Side-chain replacements in a minibinder against Gar1

The site on Gar1 posed a problem of mixed chemistry: its strands and loops set aliphatic and aromatic side chains among lysines, aspartates and asparagines, and a partner had to accommodate them all. The target was the H/ACA RNA-protein complex protein Gar1 from Sulfolobaceae, and the binder was a 94-residue minibinder.

Target sequence: MTPIKIIRFGNFQKIVLKDKWLLKIENNINYVKQDPIGKIVLDEKRNRLGKVLDIIGNINNPYALVMPFPNVKPSKEVYLEIPEHRGKRK

Starting binder: SERERRFRRNAENVLLDLEFIRRRFPGARFLYEEDIRAIRAVLTNPDFDEGSIEVSIEHRGQEYALFLDLDTGMLWVLHEEGGVERIEIVDLRQ

Folding the sequences together gives this model.
């Protein structure tokens, strides 16, 4: 199993474009170092919710656009799954 | 005061957003009444403290999600085309 770090990402805001989630996300995340695009988002119980499609807004008011997996319902609190590289110095 | 300047700036930026929407999406309608109320709050409530609002419109059968950054005057226009999301960034304060 790949080592995984889980951090609080943000909160569900609304559904946009019929089937995408807009999240208001934490502005204390270094998005240059921790590129969220393509990463999995989780609920409080670590159930997989979907994938980050893009980050919008400015550094002080960031939002994420998320594509949920089929038949997944929004969770108020959303977490980001960050895989760690295996076999490399951390 | 900073409160009055922030209120005036936010109101001016949202008015620019509305003018852009009127020009770019003639005849568009807001999909949700909550979005109209958010716009009204920006224009009328000096204690509105959010840095952005999000509104959804429908134009000629196509939905657009508009992210309005009140601090900077930047606007993100989001839509889906052929199953792929598209994002256009617009600087309204030329």
């Amino acid at each position: 199993m790949t080592p995984i770090k889980i951090i609080r990402f943000g909160n569900f805001q609304k559904i946009v474009l019929k089937d995408k989630w807009l999240l208001k996300i934490e502005n204390n995340i270094n998005y240059v170092k921790q590129d969220p695009i393509g990463k999995i988002v989780l609920d409080e119980k670590r159930n997989r919710l979907g994938k980050v499609l893009d980050i919008i807004g400015n550094i002080n008011n960031p939002y994420a656009l998320v594509m949920p997996f089929p038949n997944v319902k929004p969770s108020k609190e959303v977490y980001l799954e960050i895989p760690e590289h295996r076999g490399k110095r951390k | 005061s900073e409160r009055e300047r922030r209120f005036r700036r936010n109101a001016e930026n949202v008015l620019l957003d509305l003018e852009f929407i009127r020009r770019r999406f003639p005849g568009a309608r807001f999909l949700y009444e909550e979005d109209i109320r958010a716009i009204r709050a920006v224009l009328t409530n000096p204690d509105f403290d959010e840095g952005s609002i999000e509104v959804s419109i429908e134009h000629r059968g196509q939905e657009y999600a508009l992210f309005l950054d009140l601090d900077t005057g930047m606007l993100w226009v989001l839509h889906e085309e052929g199953g792929v999301e598209r994002i256009e960034i617009v600087d309204l304060r030329q």

Every structure and binding outcome here was computed, not measured. Each mutant was built on and compared with the baseline, the best design up to that point, initially the starting binder.

Predicted affinity following F67E fell far below the baseline. On the binder's second strand, F67 had rested against target I56, G57 and Y63, and with glutamate no reliable complex emerged. Burying a charge on that largely nonpolar patch was probably too costly.

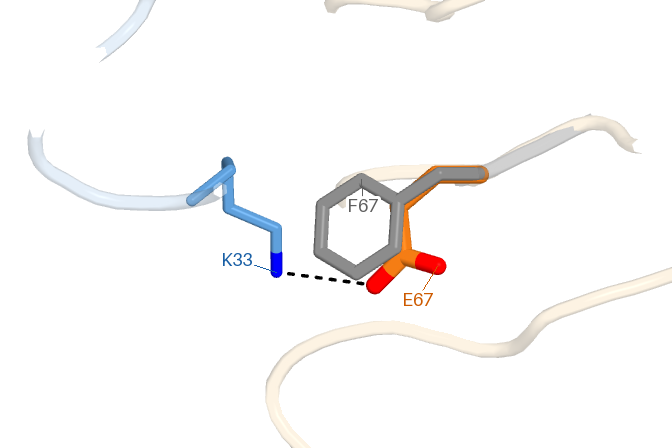
F67E near target K33, with the old binder overlaid on the new pose, the old side chain gray, the new one orange and target residues blue. Throughout, dashed lines are the polar contacts of just the one model drawn; the description keeps to bonds found in a majority of the models.

In silico, the affinity of D71G+L78E declined sharply. Binder loop residue D71 had hydrogen-bonded to target N61, while L78, on the third strand, had covered target I56 and L65. The mutant could not be placed with confidence, and either replacement might have been responsible.

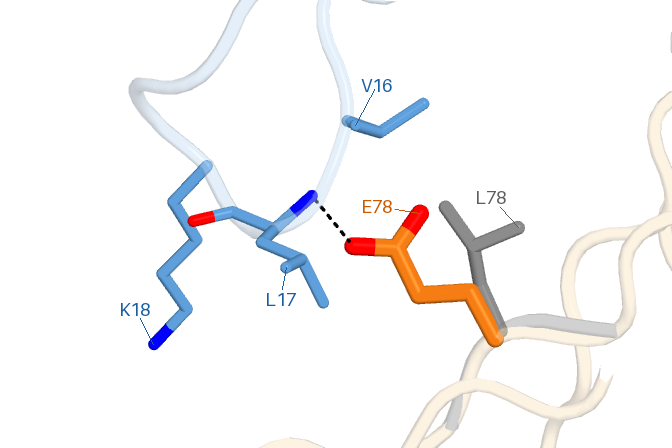
L78E with target V16, L17 and K18, the old binder overlaid on the new pose.

The D69S mutant was predicted to be a much weaker binder than the baseline. The second-strand aspartate had hydrogen-bonded to target N58, and serine left the pose uncertain, suggesting that the carboxylate's reach or charge mattered.

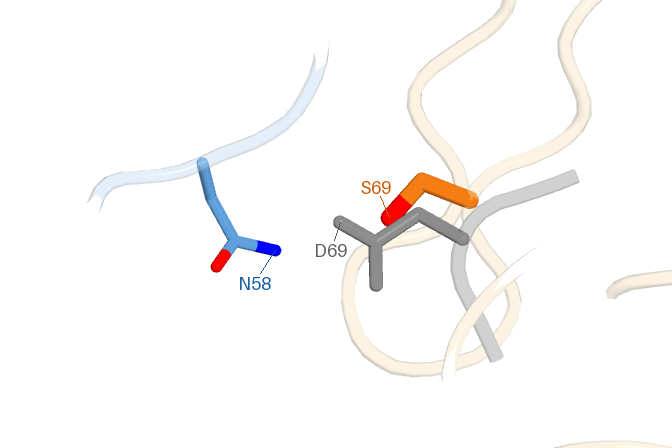
D69S beside target N58.

Computed affinity decreased following D71N. Asparagine could in principle have preserved the loop's hydrogen bond to target N61, but no dependable pose was found. The charged aspartate may have been the better acceptor.

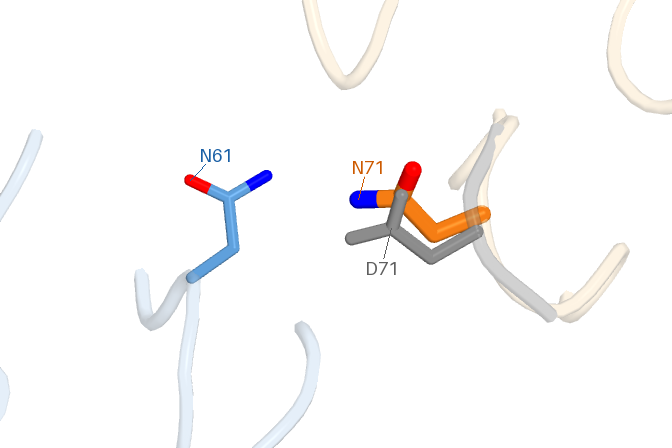
D71N beside target N61.

In the models, the affinity of S52N+L78P declined steeply. Binder S52, on the first strand, had hydrogen-bonded to target Y63, and L78 had lain against target I56 and L65. Proline tends to disrupt strands, but with two replacements and no trustworthy complex, the cause stayed open.

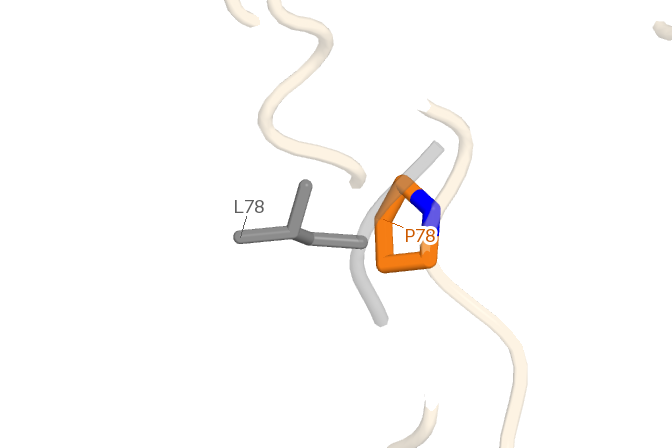
L78P, with the old binder overlaid on the new pose.

W76Q+H79F was expected to bind far more weakly than the baseline. On the binder's third strand, W76 had covered target I56 and G57, whereas H79 had only grazed target L17. The mutant's placement was uncertain; losing the broad indole was a plausible cause, though not tested alone.

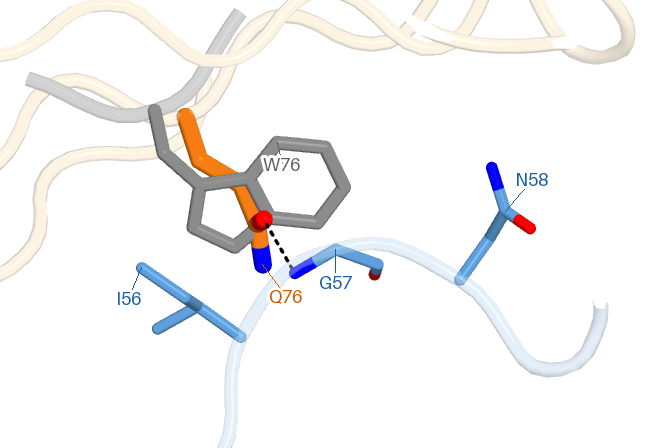
W76Q with target I56, G57 and N58.

Predicted affinity increased greatly following F67L, which became the baseline. Leucine kept target I56 and Y63 and exchanged G57 for L22. Binder E50 gained a salt bridge to target K24, and binder G51 and S52 engaged target N61. Binder D69 switched its hydrogen bond from target N58 to N61, while binder E80 left both target K20 and the like-charged D19. A smaller side chain that was still hydrophobic apparently let the sheet seat better.

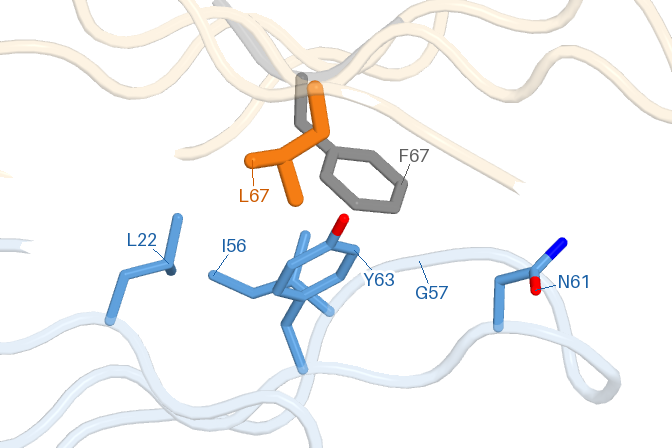
F67L with target L22, I56, G57, N61 and Y63.

In silico, the affinity of D69L dropped far below this new baseline. The hydrogen bond to target N61 gave way to leucine packing against target I56, and the binder adopted another pose. The added nonpolar contact evidently did not compensate for the arrangement it displaced.

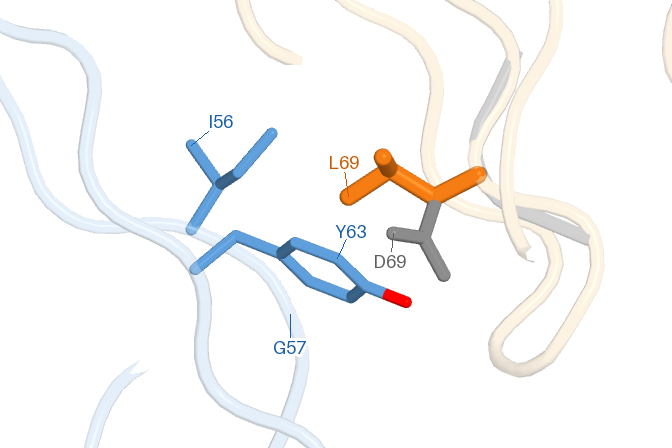
D69L with target I56, G57 and Y63, the old binder overlaid on the new pose.

The S52I mutant was modelled as a much weaker binder. S52 had made a backbone hydrogen bond with target K24, hydrogen-bonded to Y63 and touched N61. Isoleucine instead met target L22, I56 and Y63 in an altered pose, suggesting that the original seating relied on a small polar residue here.

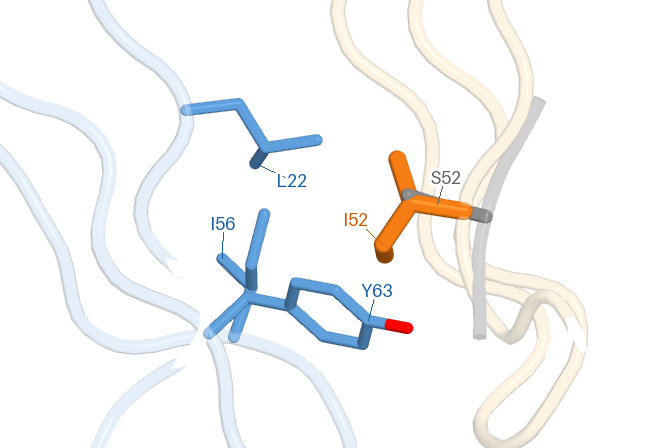
S52I with target L22, I56 and Y63, the old binder overlaid on the new pose.

Computed affinity decreased greatly following D35K+A65G, and no convincing complex remained. D35, on the binder's second helix, had formed a salt bridge with target K14, and second-strand A65 had fitted against target V16 and L17. Charge repulsion, the missing methyl group or a looser strand could each have contributed.

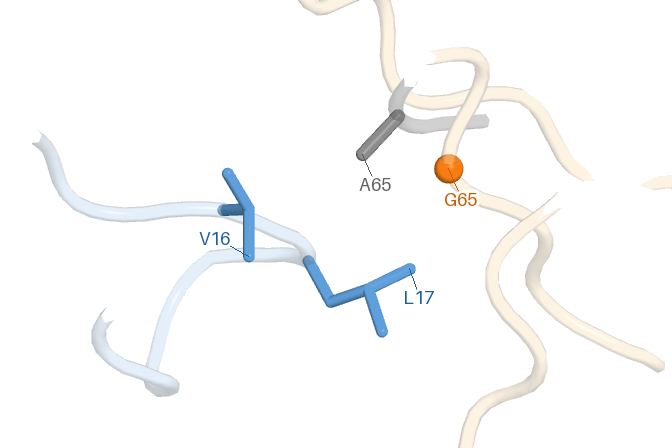
A65G with target V16 and L17.

In the models, the affinity of E54V+M74I declined relative to the baseline. On the binder's first strand, valine kept the backbone hydrogen bond to target K14 and the contact with L22, but surrendered glutamate's hydrogen bonds to target Q13 and Y63 and its salt bridge to K24. Third-strand M74 had only brushed target N58, and isoleucine found no lasting partner. Binder G51 and S52 also lost their hold on target N61.

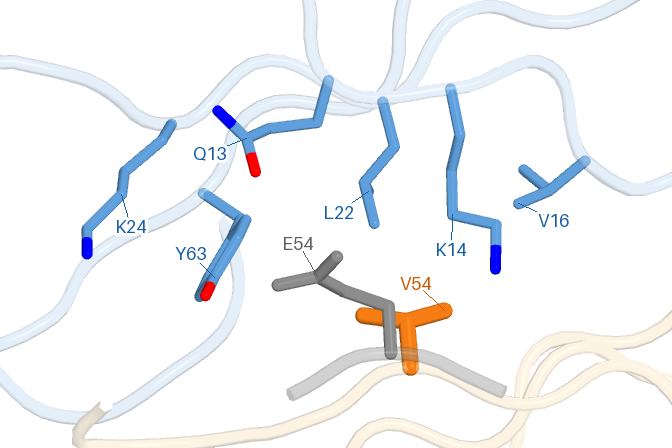
E54V with target Q13, K14, V16, L22, K24 and Y63.

E54V+E85V was predicted to be a stronger binder than the baseline, and both replacements were carried forward. Binder V54 again traded polar contacts for packing against target K14 and L22. On the fourth strand, E85 had lacked a steady partner, whereas valine reached target L17, K20 and L65. Binder E80 regained its salt bridge to target K20, close to D19, and binder E50 lost its bridge to target K24. The new packing at position 85 was an attractive explanation, although neither replacement was tried alone.

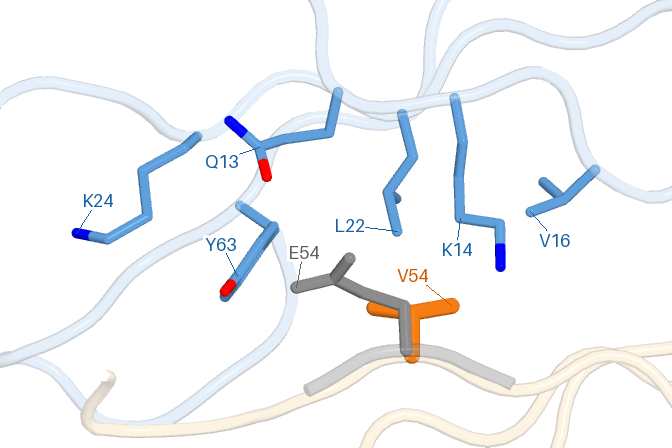
E54V among target Q13, K14, V16, L22, K24 and Y63.

Following V85K, predicted affinity decreased from this new baseline. Lysine kept target L65, touched L53 and formed a salt bridge with target D54, but abandoned L17 and K20. The ion pair was apparently worth less than valine's compact packing.

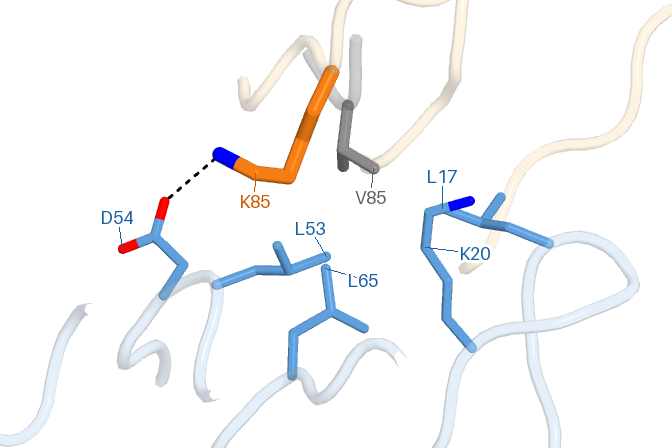
V85K with target L17, K20, L53, D54 and L65.

In silico, the L67M mutant's affinity declined. Methionine retained target Y63 but touched G57 instead of I56, and binder I87 lost target I56 too. Taken with phenylalanine and glutamate, this suggested that position 67 needed leucine's shape as well as its hydrophobicity.

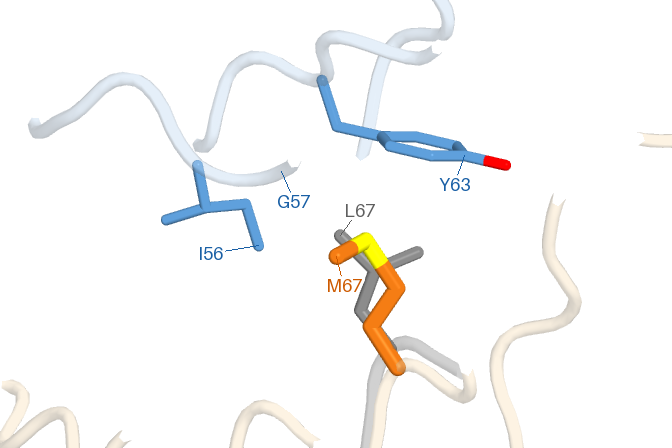
L67M with target I56, G57 and Y63.

D69Q+W76T was modelled as a weaker binder than the baseline. Binder D69 had by then only skirted target N58 and N61, and glutamine leaned on target G57. Threonine supplied none of tryptophan's cover over target I56 and G57. New hydrogen bonds from binder D71 to target N58 and N61 did not appear to offset the pair's cost.

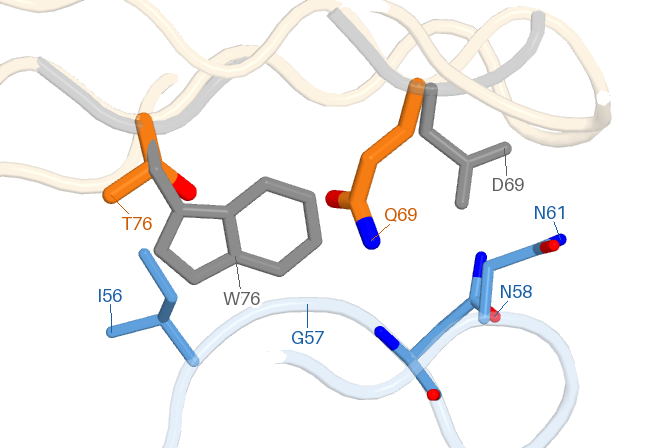
D69Q+W76T with target I56, G57, N58 and N61.

Computed affinity was roughly maintained following I87T, and the baseline stood. The fourth-strand isoleucine had lain against target D54 and I56, while threonine hydrogen-bonded to that aspartate. One polar contact seemed a fair exchange for the packing.

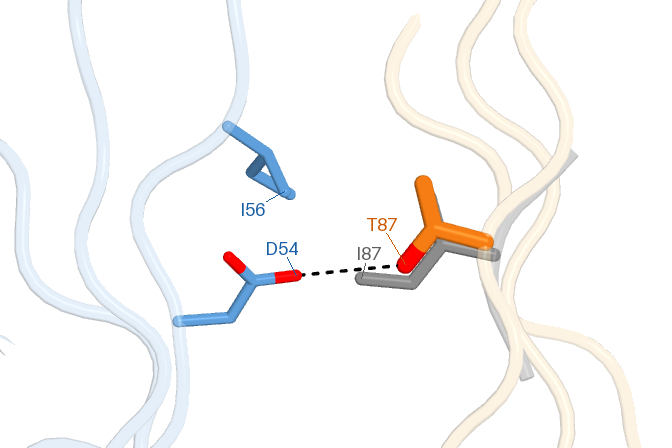
I87T with target D54 and I56.

In the models, the affinity of G51Q+L78M was on par with the baseline, which was retained. Binder loop residue G51 had scarcely reached target N61; glutamine rested on it and hydrogen-bonded to target N60. Binder M78 kept target I56 but lost L65. The effects may have cancelled, or both may have been small.

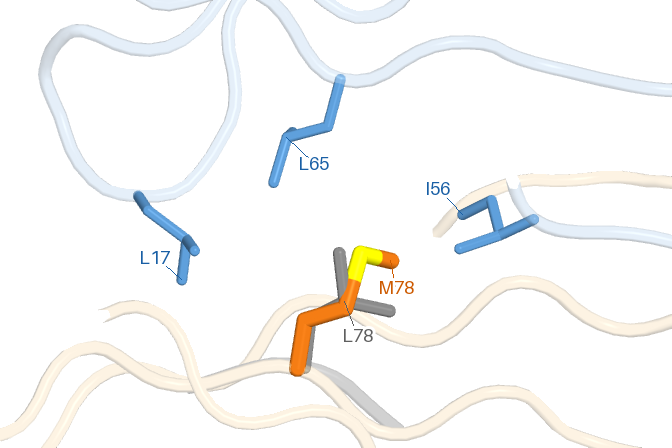
L78M with target L17, I56 and L65.

The best design overall was F67L+E54V+E85V, which had a confidently modelled interface and was predicted to bind far better than the start.

Final binder: SERERRFRRNAENVLLDLEFIRRRFPGARFLYEEDIRAIRAVLTNPDFDEGSIVVSIEHRGQEYALLLDLDTGMLWVLHEEGGVVRIEIVDLRQ

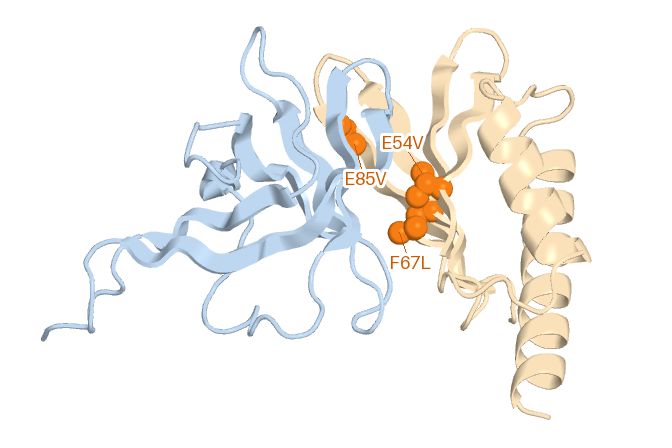
The final complex, with the target pale blue, the binder pale orange and the side chains from E54V, F67L and E85V as orange spheres.

Taken together, the predictions favored a binder sheet that laid well-fitted nonpolar side chains over target I56, Y63, L65 and L17. Leucine at binder position 67 had the clearest support, and valine did better than lysine at 85. Binder W76 and L78 around target I56, A65 against target V16 and L17, and V54 against target K14 and L22 completed that surface, though these were changed only in pairs. At the polar margins, the models favored keeping binder S52, D69 and D71, and the best design retained salt bridges from binder D35 and E80 to target K14 and K20, respectively. Binder position 87 accepted either isoleucine or threonine. The predictions argued against glutamate, phenylalanine or methionine at binder position 67, and against bulky hydrophobes at 52 and 69, which made nonpolar contacts but changed the pose.